# Fitting a helical minibinder to an HNH nuclease domain-containing protein

A tryptophan on a short strand marks the site on this target, a bacterial HNH nuclease domain-containing protein. Other aromatic side chains lie nearby, with polar and charged loops around them. The binder has 94 residues. Every structure and binding outcome here comes from computation, and none has been measured.

Target sequence: MAFSEETIQQVWEKATPVAGNDPAVWRQDQCKAWIGRRFYGNRNSEYGWEIDHIVPVSKGGTDNLSNLRPLQWDNNASRQNDRLVCKITASGTHNTEK

Starting binder: MSEEERRRRRREYRERLRAFAEEMREAYRDFKREVDRVRREREKDKERRRRKLRRAADRFFFEITSRSAKYDVEFDAEAFWRAYKRYIDELLDR

A model of the two together, with the target as the first chain:
Amino acid sequence: MAFSEETIQQVWEKATPVAGNDPAVWRQDQCKAWIGRRFYGNRNSEYGWEIDHIVPVSKGGTDNLSNLRPLQWDNNASRQNDRLVCKITASGTHNTEK
Amino acid sequence: MSEEERRRRRREYRERLRAFAEEMREAYRDFKREVDRVRREREKDKERRRRKLRRAADRFFFEITSRSAKYDVEFDAEAFWRAYKRYIDELLDR
Repeated sequence: MAFSEETIQQVWEKATPVAGNDPAVWRQDQCKAWIGRRFYGNRNSEYGWEIDHIVPVSKGGTDNLSNLRPLQWDNNASRQNDRLVCKITASGTHNTEK
Repeated sequence: MSEEERRRRRREYRERLRAFAEEMREAYRDFKREVDRVRREREKDKERRRRKLRRAADRFFFEITSRSAKYDVEFDAEAFWRAYKRYIDELLDR
């Protein structure tokens, strides 16, 4: 389901700013992987990211902002048993597999 | 603000711009090296080659936008992205 641009921006603002980088353009997800604001929904970029439901919809999770987090797309795909498994993390200015 | 203070701020800004420009030249050299490496590999799968070139392009975008913030220089990332995307689309079409 598509999120509004307002929601996308609000979720982006939950990602971690990193000193020395423009927080409007670059942040890190919960796994410390780099994500880029303009790469939302772009699985063709290593900096692509998606909105993840902290409590899955299948378990009653809502689209409330408090239940949404930004994740690099490969980290988003790496959930096991509803647990986040951090596959991707930052290495300098790019991402690498843990 | 006095004329003297205004001149000092301009000098300091120019110094930051110079440092930024030096890092941009380094980032551009790294980018060119990656593009050359990908082309020398003789990858026959066009989609695989495009992914490698896109990775290099996205990393260069990161370097430029990250380093402008490091040096506190004015940089319009939106305008840059629009021109840069056209350049990258052309690169990926070759």

That tryptophan is the target's Trp26. The binder's second helix lies across it, touching it with Phe61 and Phe62 and forming a hydrogen bond through Thr65. From the binder's third helix, Glu78 and Trp81 reach the target's Arg38. Each round applies a few swaps to the parent sequence, meaning the best binder so far.

## Round 1: R39L+R54Q+F61Y

The predicted interaction between the target and the R39L+R54Q+F61Y variant is essentially unaffected. Binder Tyr61 keeps the phenylalanine's contacts with target Trp26 and Phe39 and also reaches Val25 and Arg38. Binder Gln54 gives up the arginine's contact with target Asn44, while position 39, in the first helix, stays out of the interface. The gain and loss may cancel, or both may be minor. The parent stays.

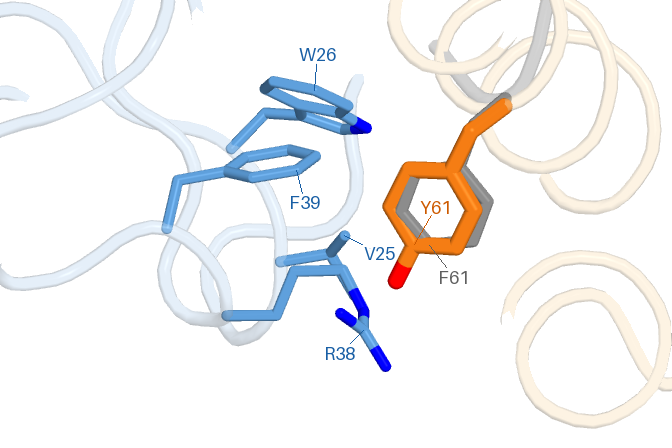
F61Y beside target Val25, Trp26, Arg38 and Phe39, with the old side chain gray, the new one orange and target residues blue. These views use one predicted model apiece and draw its polar contacts as dashes; the text goes by what most predictions agree on, which may be fewer bonds.

## Round 2: R54K+F62Y+T65S

If the binder is edited by R54K+F62Y+T65S, it is predicted to bind far less strongly. No reliable complex emerges, so only the old contacts can guide us. Binder Phe62 sits among target Trp26, Trp34, Tyr47 and Thr93, where an added hydroxyl may not fit. Serine could keep binder Thr65's hydrogen bond but lacks its methyl group, and Lys54 may alter the contact with target Asn44. The blame cannot be divided, and the parent stays.

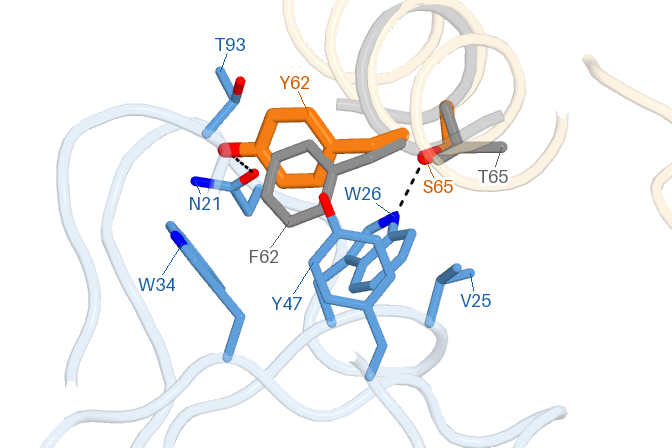
F62Y and T65S with target Asn21, Val25, Trp26, Trp34, Tyr47 and Thr93.

## Round 3: E63D+A69E

One would expect the E63D+A69E variant to bind about as tightly as the parent. The shorter binder Asp63 loses the hydrogen bond to target Thr93 and only grazes it. Binder Glu69 extends the alanine's contact with target Asn21 to Gly20 and Asp22, but brings negative charge close to that aspartate. Repulsion may offset the added contact. Neither swap is kept.

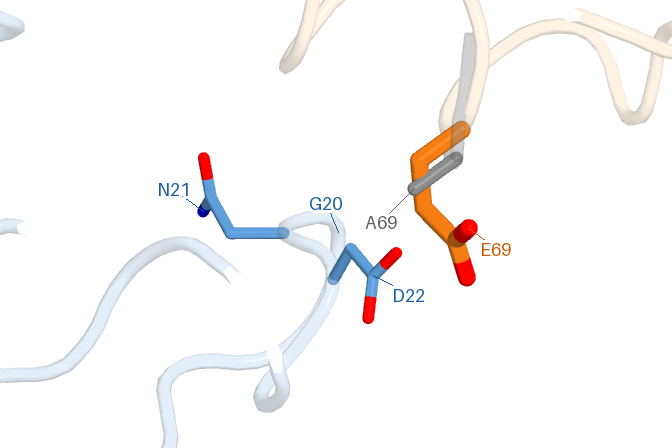
A69E next to target Gly20, Asn21 and Asp22.

## Round 4: F62Y+E63L+E78T

F62Y+E63L+E78T is predicted to be highly unfavorable for binding, and the variant finds no dependable position on the target. Binder Leu63 cannot hydrogen bond to target Thr93 through its side chain, and Thr78 cannot replace the salt bridge to target Arg38. F62Y appears in a second large loss, which casts suspicion on the hydroxyl without isolating it. The parent stands.

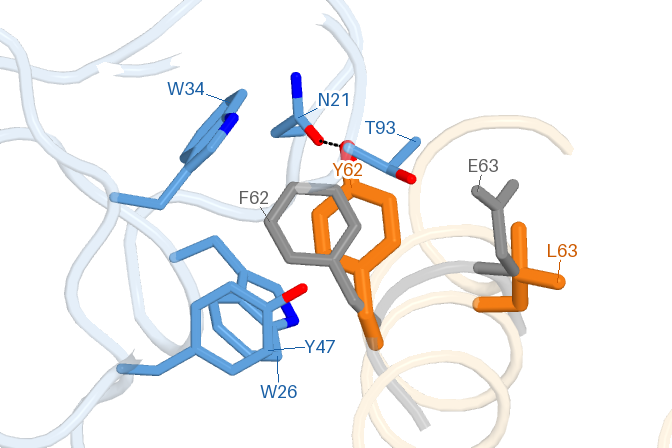
F62Y and E63L with target Asn21, Trp26, Trp34, Tyr47 and Thr93.

## Round 5: R55Q+F61Y+S66K

Against the parent sequence, the R55Q+F61Y+S66K variant wins on predicted affinity. Binder Ser66 only brushed target Gly20, Asn21 and Trp26, whereas the longer Lys66 hydrogen bonds to Asn21 and rests against Thr93. Binder Tyr61 again adds target Val25 and Arg38, and position 55 remains marginal to target Glu46. Since F61Y was part of a tie in round 1, the lysine is a plausible source of the gain, though unproven. All three swaps enter the new parent.

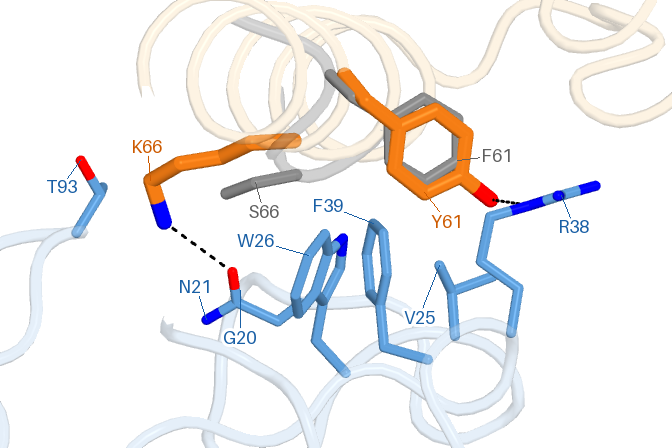
F61Y and S66K with target Gly20, Asn21, Val25, Trp26, Arg38, Phe39 and Thr93.

## Round 6: R67K+A69V

The modelled interaction between the target and the R67K+A69V variant benefits. In the current parent, binder Ala69 only skims target Gly20 and Asp22, and valine settles against both. It probably fills the space without the charge penalty of the earlier glutamate. Binder position 67 has no lasting contact with either side chain, so valine offers the more visible explanation. Both swaps are carried forward.

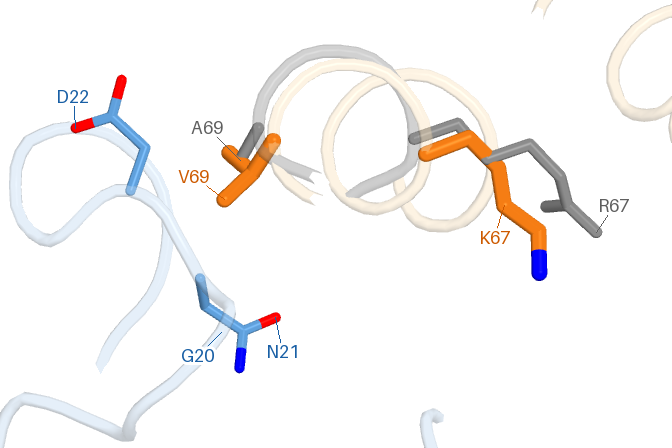
A69V and R67K with target Gly20, Asn21 and Asp22.

## Round 7: A19L+E22R

Edited by A19L+E22R, the binder is expected to bind about as strongly as before. Both positions are in its first helix and engage the target neither before nor after, which probably explains why added bulk and a reversed charge matter so little. The parent is retained.

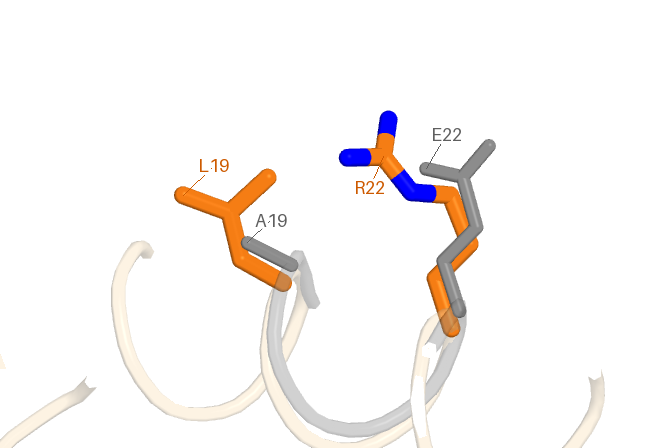
A19L and E22R, with no target residue near enough to draw.

## Round 8: Y61W+T65M

One would expect the Y61W+T65M variant to bind much more weakly than the parent. The prediction yields no trustworthy arrangement. Tryptophan may be too large for the space binder Tyr61 occupies among target Val25, Trp26, Arg38 and Phe39, and methionine removes the hydroxyl of binder Thr65, the hydrogen-bond partner of Trp26. Either could be responsible, and both are dropped.

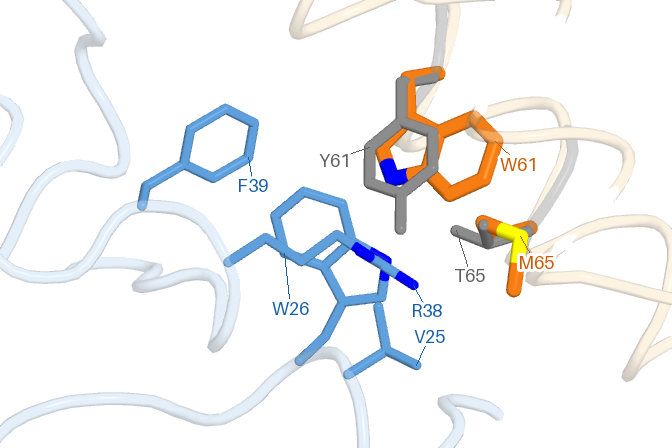
Y61W and T65M with target Val25, Trp26, Arg38 and Phe39.

## Round 9: K46E+K70Y+W81S

K46E+K70Y+W81S is computed to be unfavorable for binding. Binder Trp81 lay against target Arg38 and Phe39. Serine still touches Arg38 and gains a hydrogen bond to it, but loses Phe39. Binder positions 46 and 70, in the second helix, have no persistent contacts in either form. The missing ring is the visible change, although indirect effects of the other swaps remain possible. The parent stays.

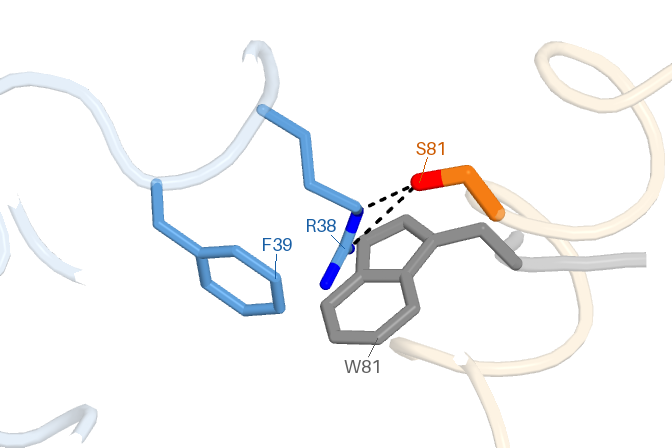
W81S beside target Arg38 and Phe39.

## Round 10: Y61V+K66Y+E78Y

Against the parent, the Y61V+K66Y+E78Y variant loses heavily on predicted affinity and has no convincing bound structure. Binder Val61 lacks the ring that met target Trp26 and Phe39. Tyr66 puts a rigid ring where a flexible lysine reached target Asn21, and Tyr78 removes the charge paired with target Arg38. With so much disturbed, no single cause stands out. None of the swaps is kept.

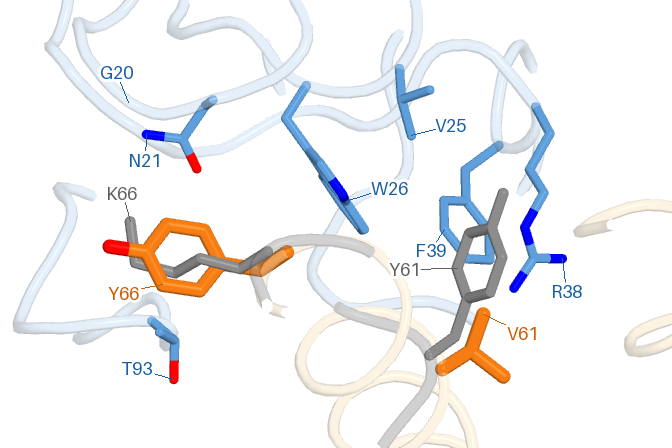
K66Y and Y61V with target Gly20, Asn21, Val25, Trp26, Arg38, Phe39 and Thr93.

## Round 11: K44P+F80L

The computed interaction between the target and the K44P+F80L variant is much the same. Binder position 44 is in a loop, where proline is more easily accommodated than within a helix, and position 80 is in the third helix. Neither holds a contact with the target before or after. Binder Glu78 gains some packing against target Arg38, to no evident benefit, and the parent is unchanged.

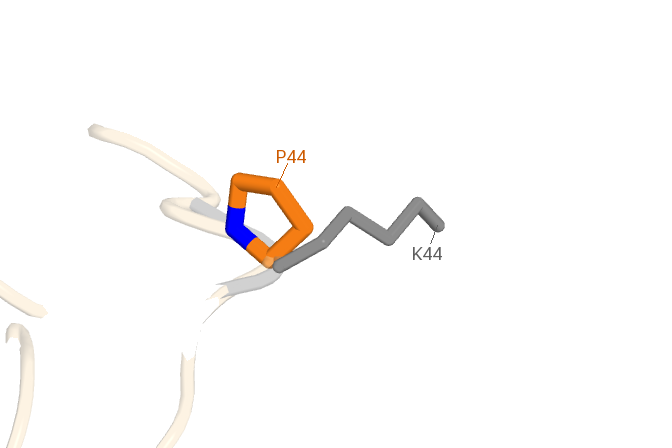
K44P, with no target residue within drawing range.

## Round 12: Y61R+T65I+K66Q

If edited by Y61R+T65I+K66Q, the binder is predicted to bind far less strongly, with no settled placement. Binder Arg61 would trade an aromatic ring for positive charge near target Arg38. Isoleucine keeps the branching of binder Thr65 but has no hydroxyl for target Trp26, and Gln66 is shorter than the lysine that reached target Asn21. Each is a possible cause, and the parent remains.

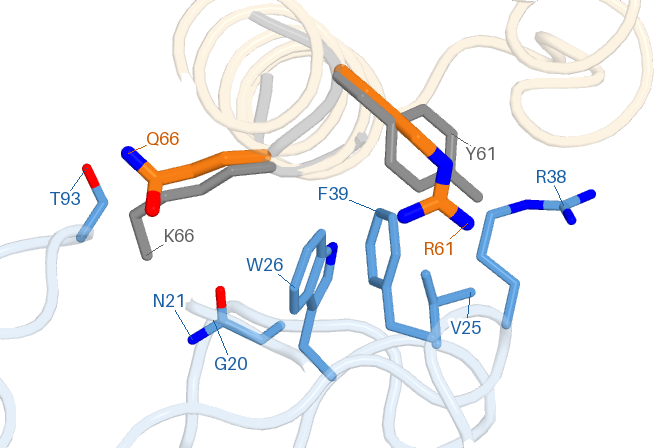
Y61R and K66Q, laid onto the parent's pose, with target Gly20, Asn21, Val25, Trp26, Arg38, Phe39 and Thr93.

## Round 13: T65K+E78Q

One would expect the T65K+E78Q variant to bind far more weakly than the parent. No credible complex forms in the model. Binder Lys65 puts a long, charged chain where a compact threonine met target Trp26. Binder Gln78 keeps the size of glutamate but lacks the charge for a salt bridge with target Arg38. Both positions have figured in earlier large losses, so either may matter here. The swaps are discarded.

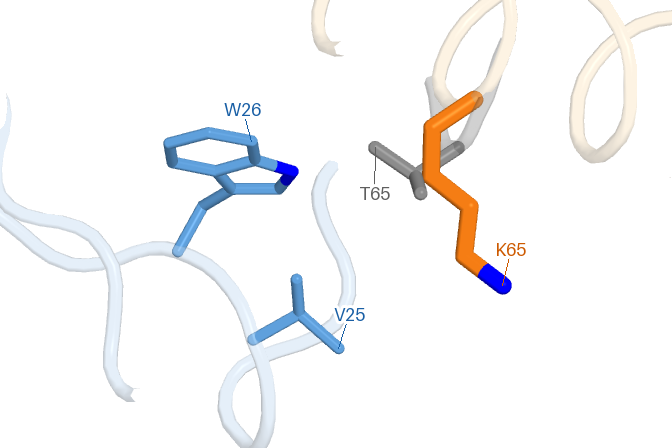
T65K beside target Val25 and Trp26.

## Round 14: Q55N+F62V+K66Q

Q55N+F62V+K66Q is predicted to be strongly unfavorable for binding, leaving the binder's position uncertain. Binder Gln55 had only a glancing contact with target Glu46, so the other swaps are likelier causes. Valine probably cannot fill the space binder Phe62 held among target Trp26, Trp34 and Tyr47, and Gln66 may lose the lysine's hold on target Asn21 and Thr93. The parent stands.

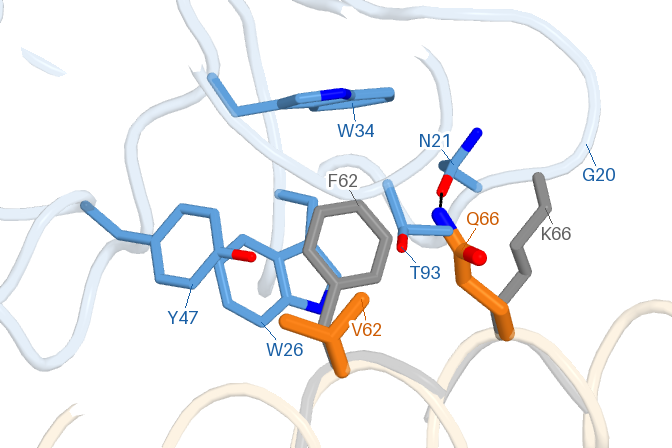
F62V and K66Q with target Gly20, Asn21, Trp26, Trp34, Tyr47 and Thr93.

## Round 15: E22R+D30E

Against the parent, the E22R+D30E variant roughly ties on predicted affinity. These positions in the binder's first helix stay out of the interface. Binder Tyr61 loses its contact with target Arg38 at no apparent cost, suggesting that this contact is a minor one. Neither swap is adopted.

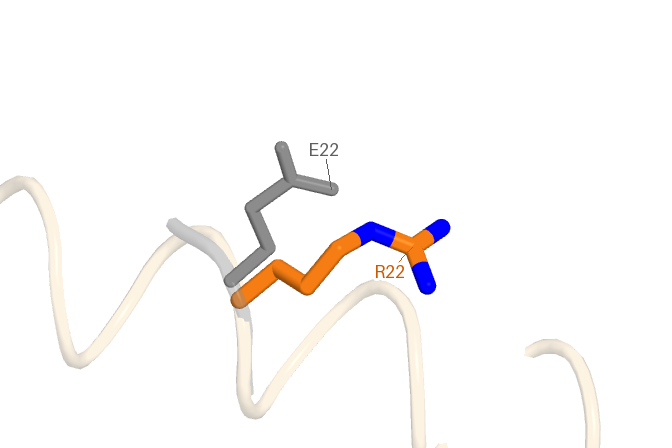
E22R, with no target residue close enough to show.

## Round 16: D30E+V69T+W81A

The predicted interaction between the target and the D30E+V69T+W81A variant is largely unaffected. Binder Thr69 only brushes target Gly20, Asn21 and Asp22, and Glu30 remains uninvolved. Binder Ala81 keeps target Arg38 but loses Phe39, while Thr65 picks up target Val25. The tryptophan thus looks dispensable here, so its removal alone is a doubtful explanation for round 9, and the contacts do not resolve the difference. The parent stays.

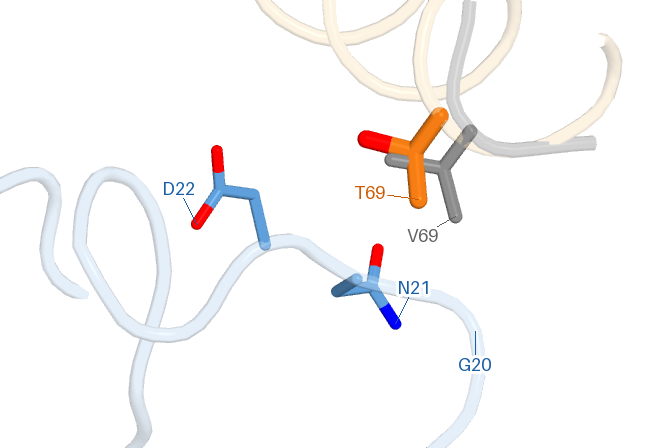
V69T next to target Gly20, Asn21 and Asp22.

## Round 17: Y61F+F62W+E63D

With the swaps Y61F+F62W+E63D, the binder is expected to bind less strongly. It moves to a different pose, in which binder Phe61 meets target Arg83, Trp62 meets target Pro56, Lys59 and Asp82, and Asp63 has no stable partner. Phe61 and Asp63 were each compatible with the original site earlier, so the likeliest inference is that tryptophan is too bulky at position 62. The parent is retained.

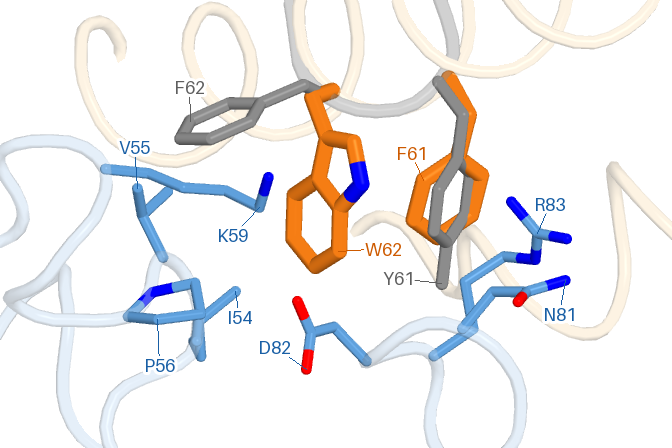
F62W and Y61F, with the parent laid onto the variant's pose, beside target Ile54, Val55, Pro56, Lys59, Asn81, Asp82 and Arg83.

## Round 18: D58L+E78D+W81Q

One would expect the D58L+E78D+W81Q variant to bind much more weakly than the parent, and no pose is well supported. Binder Asp58 touched target Phe39 and Tyr47 and hydrogen bonded to Ser45, a bond that leucine's side chain cannot make. Binder Asp78 keeps its charge but may fall short of target Arg38, and Gln81 removes the ring beside Arg38 and Phe39. Given that alanine was tolerated at 81, the first two swaps are more suspect. The parent stays.

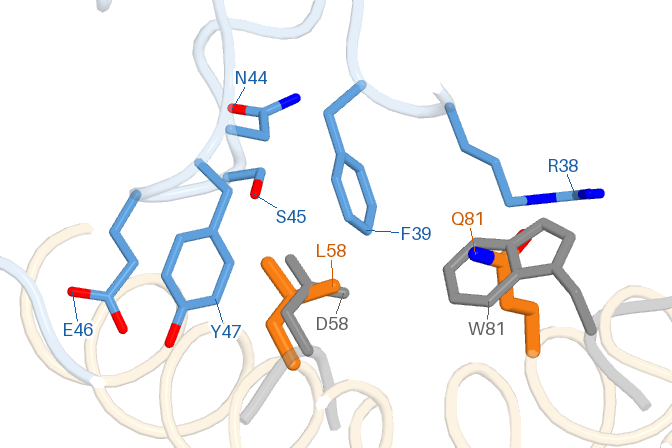
D58L and W81Q with target Arg38, Phe39, Asn44, Ser45, Glu46 and Tyr47.

## What the predictions favor

The best design is the one from round 6, carrying R55Q+F61Y+S66K+R67K+A69V. It is predicted to bind far better than the starting binder, with a confidently modelled interface.

Final binder: MSEEERRRRRREYRERLRAFAEEMREAYRDFKREVDRVRREREKDKERRRRKLRQAADRFYFEITKKSVKYDVEFDAEAFWRAYKRYIDELLDR

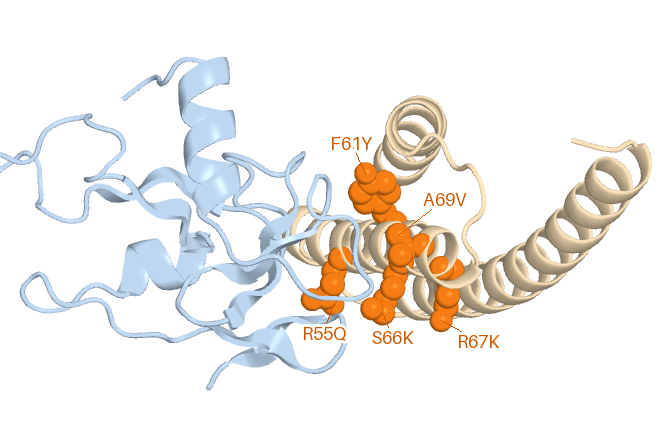
The final complex, with the target pale blue, the binder pale orange and side chains that differ from the start as orange spheres.

At the center, the predictions favor phenylalanine at binder position 62, among target Trp26, Trp34 and Tyr47, with tyrosine or phenylalanine at 61. They also favor threonine at binder 65, hydrogen bonded to target Trp26, and glutamate at binder 78, paired with target Arg38. Every variant altering 62, 65 or 78 fares worse, though always with other swaps present.

Toward the edges, the improved designs use lysine at binder 66 to reach target Asn21 and Thr93, and a small, uncharged valine at 69 against target Gly20 and Asp22. Binder Asp58 bonds to target Ser45, and binder Arg59 forms a salt bridge with target Glu46, although the former is changed only once and the latter never. Binder positions 63 and 81 allow some latitude, and the swaps tried in the first helix make little difference.

The changes to avoid, on these predictions, are resizing the central aromatic side chains, adding a hydroxyl at 62, replacing the threonine at 65, and shortening or neutralizing the glutamate at 78.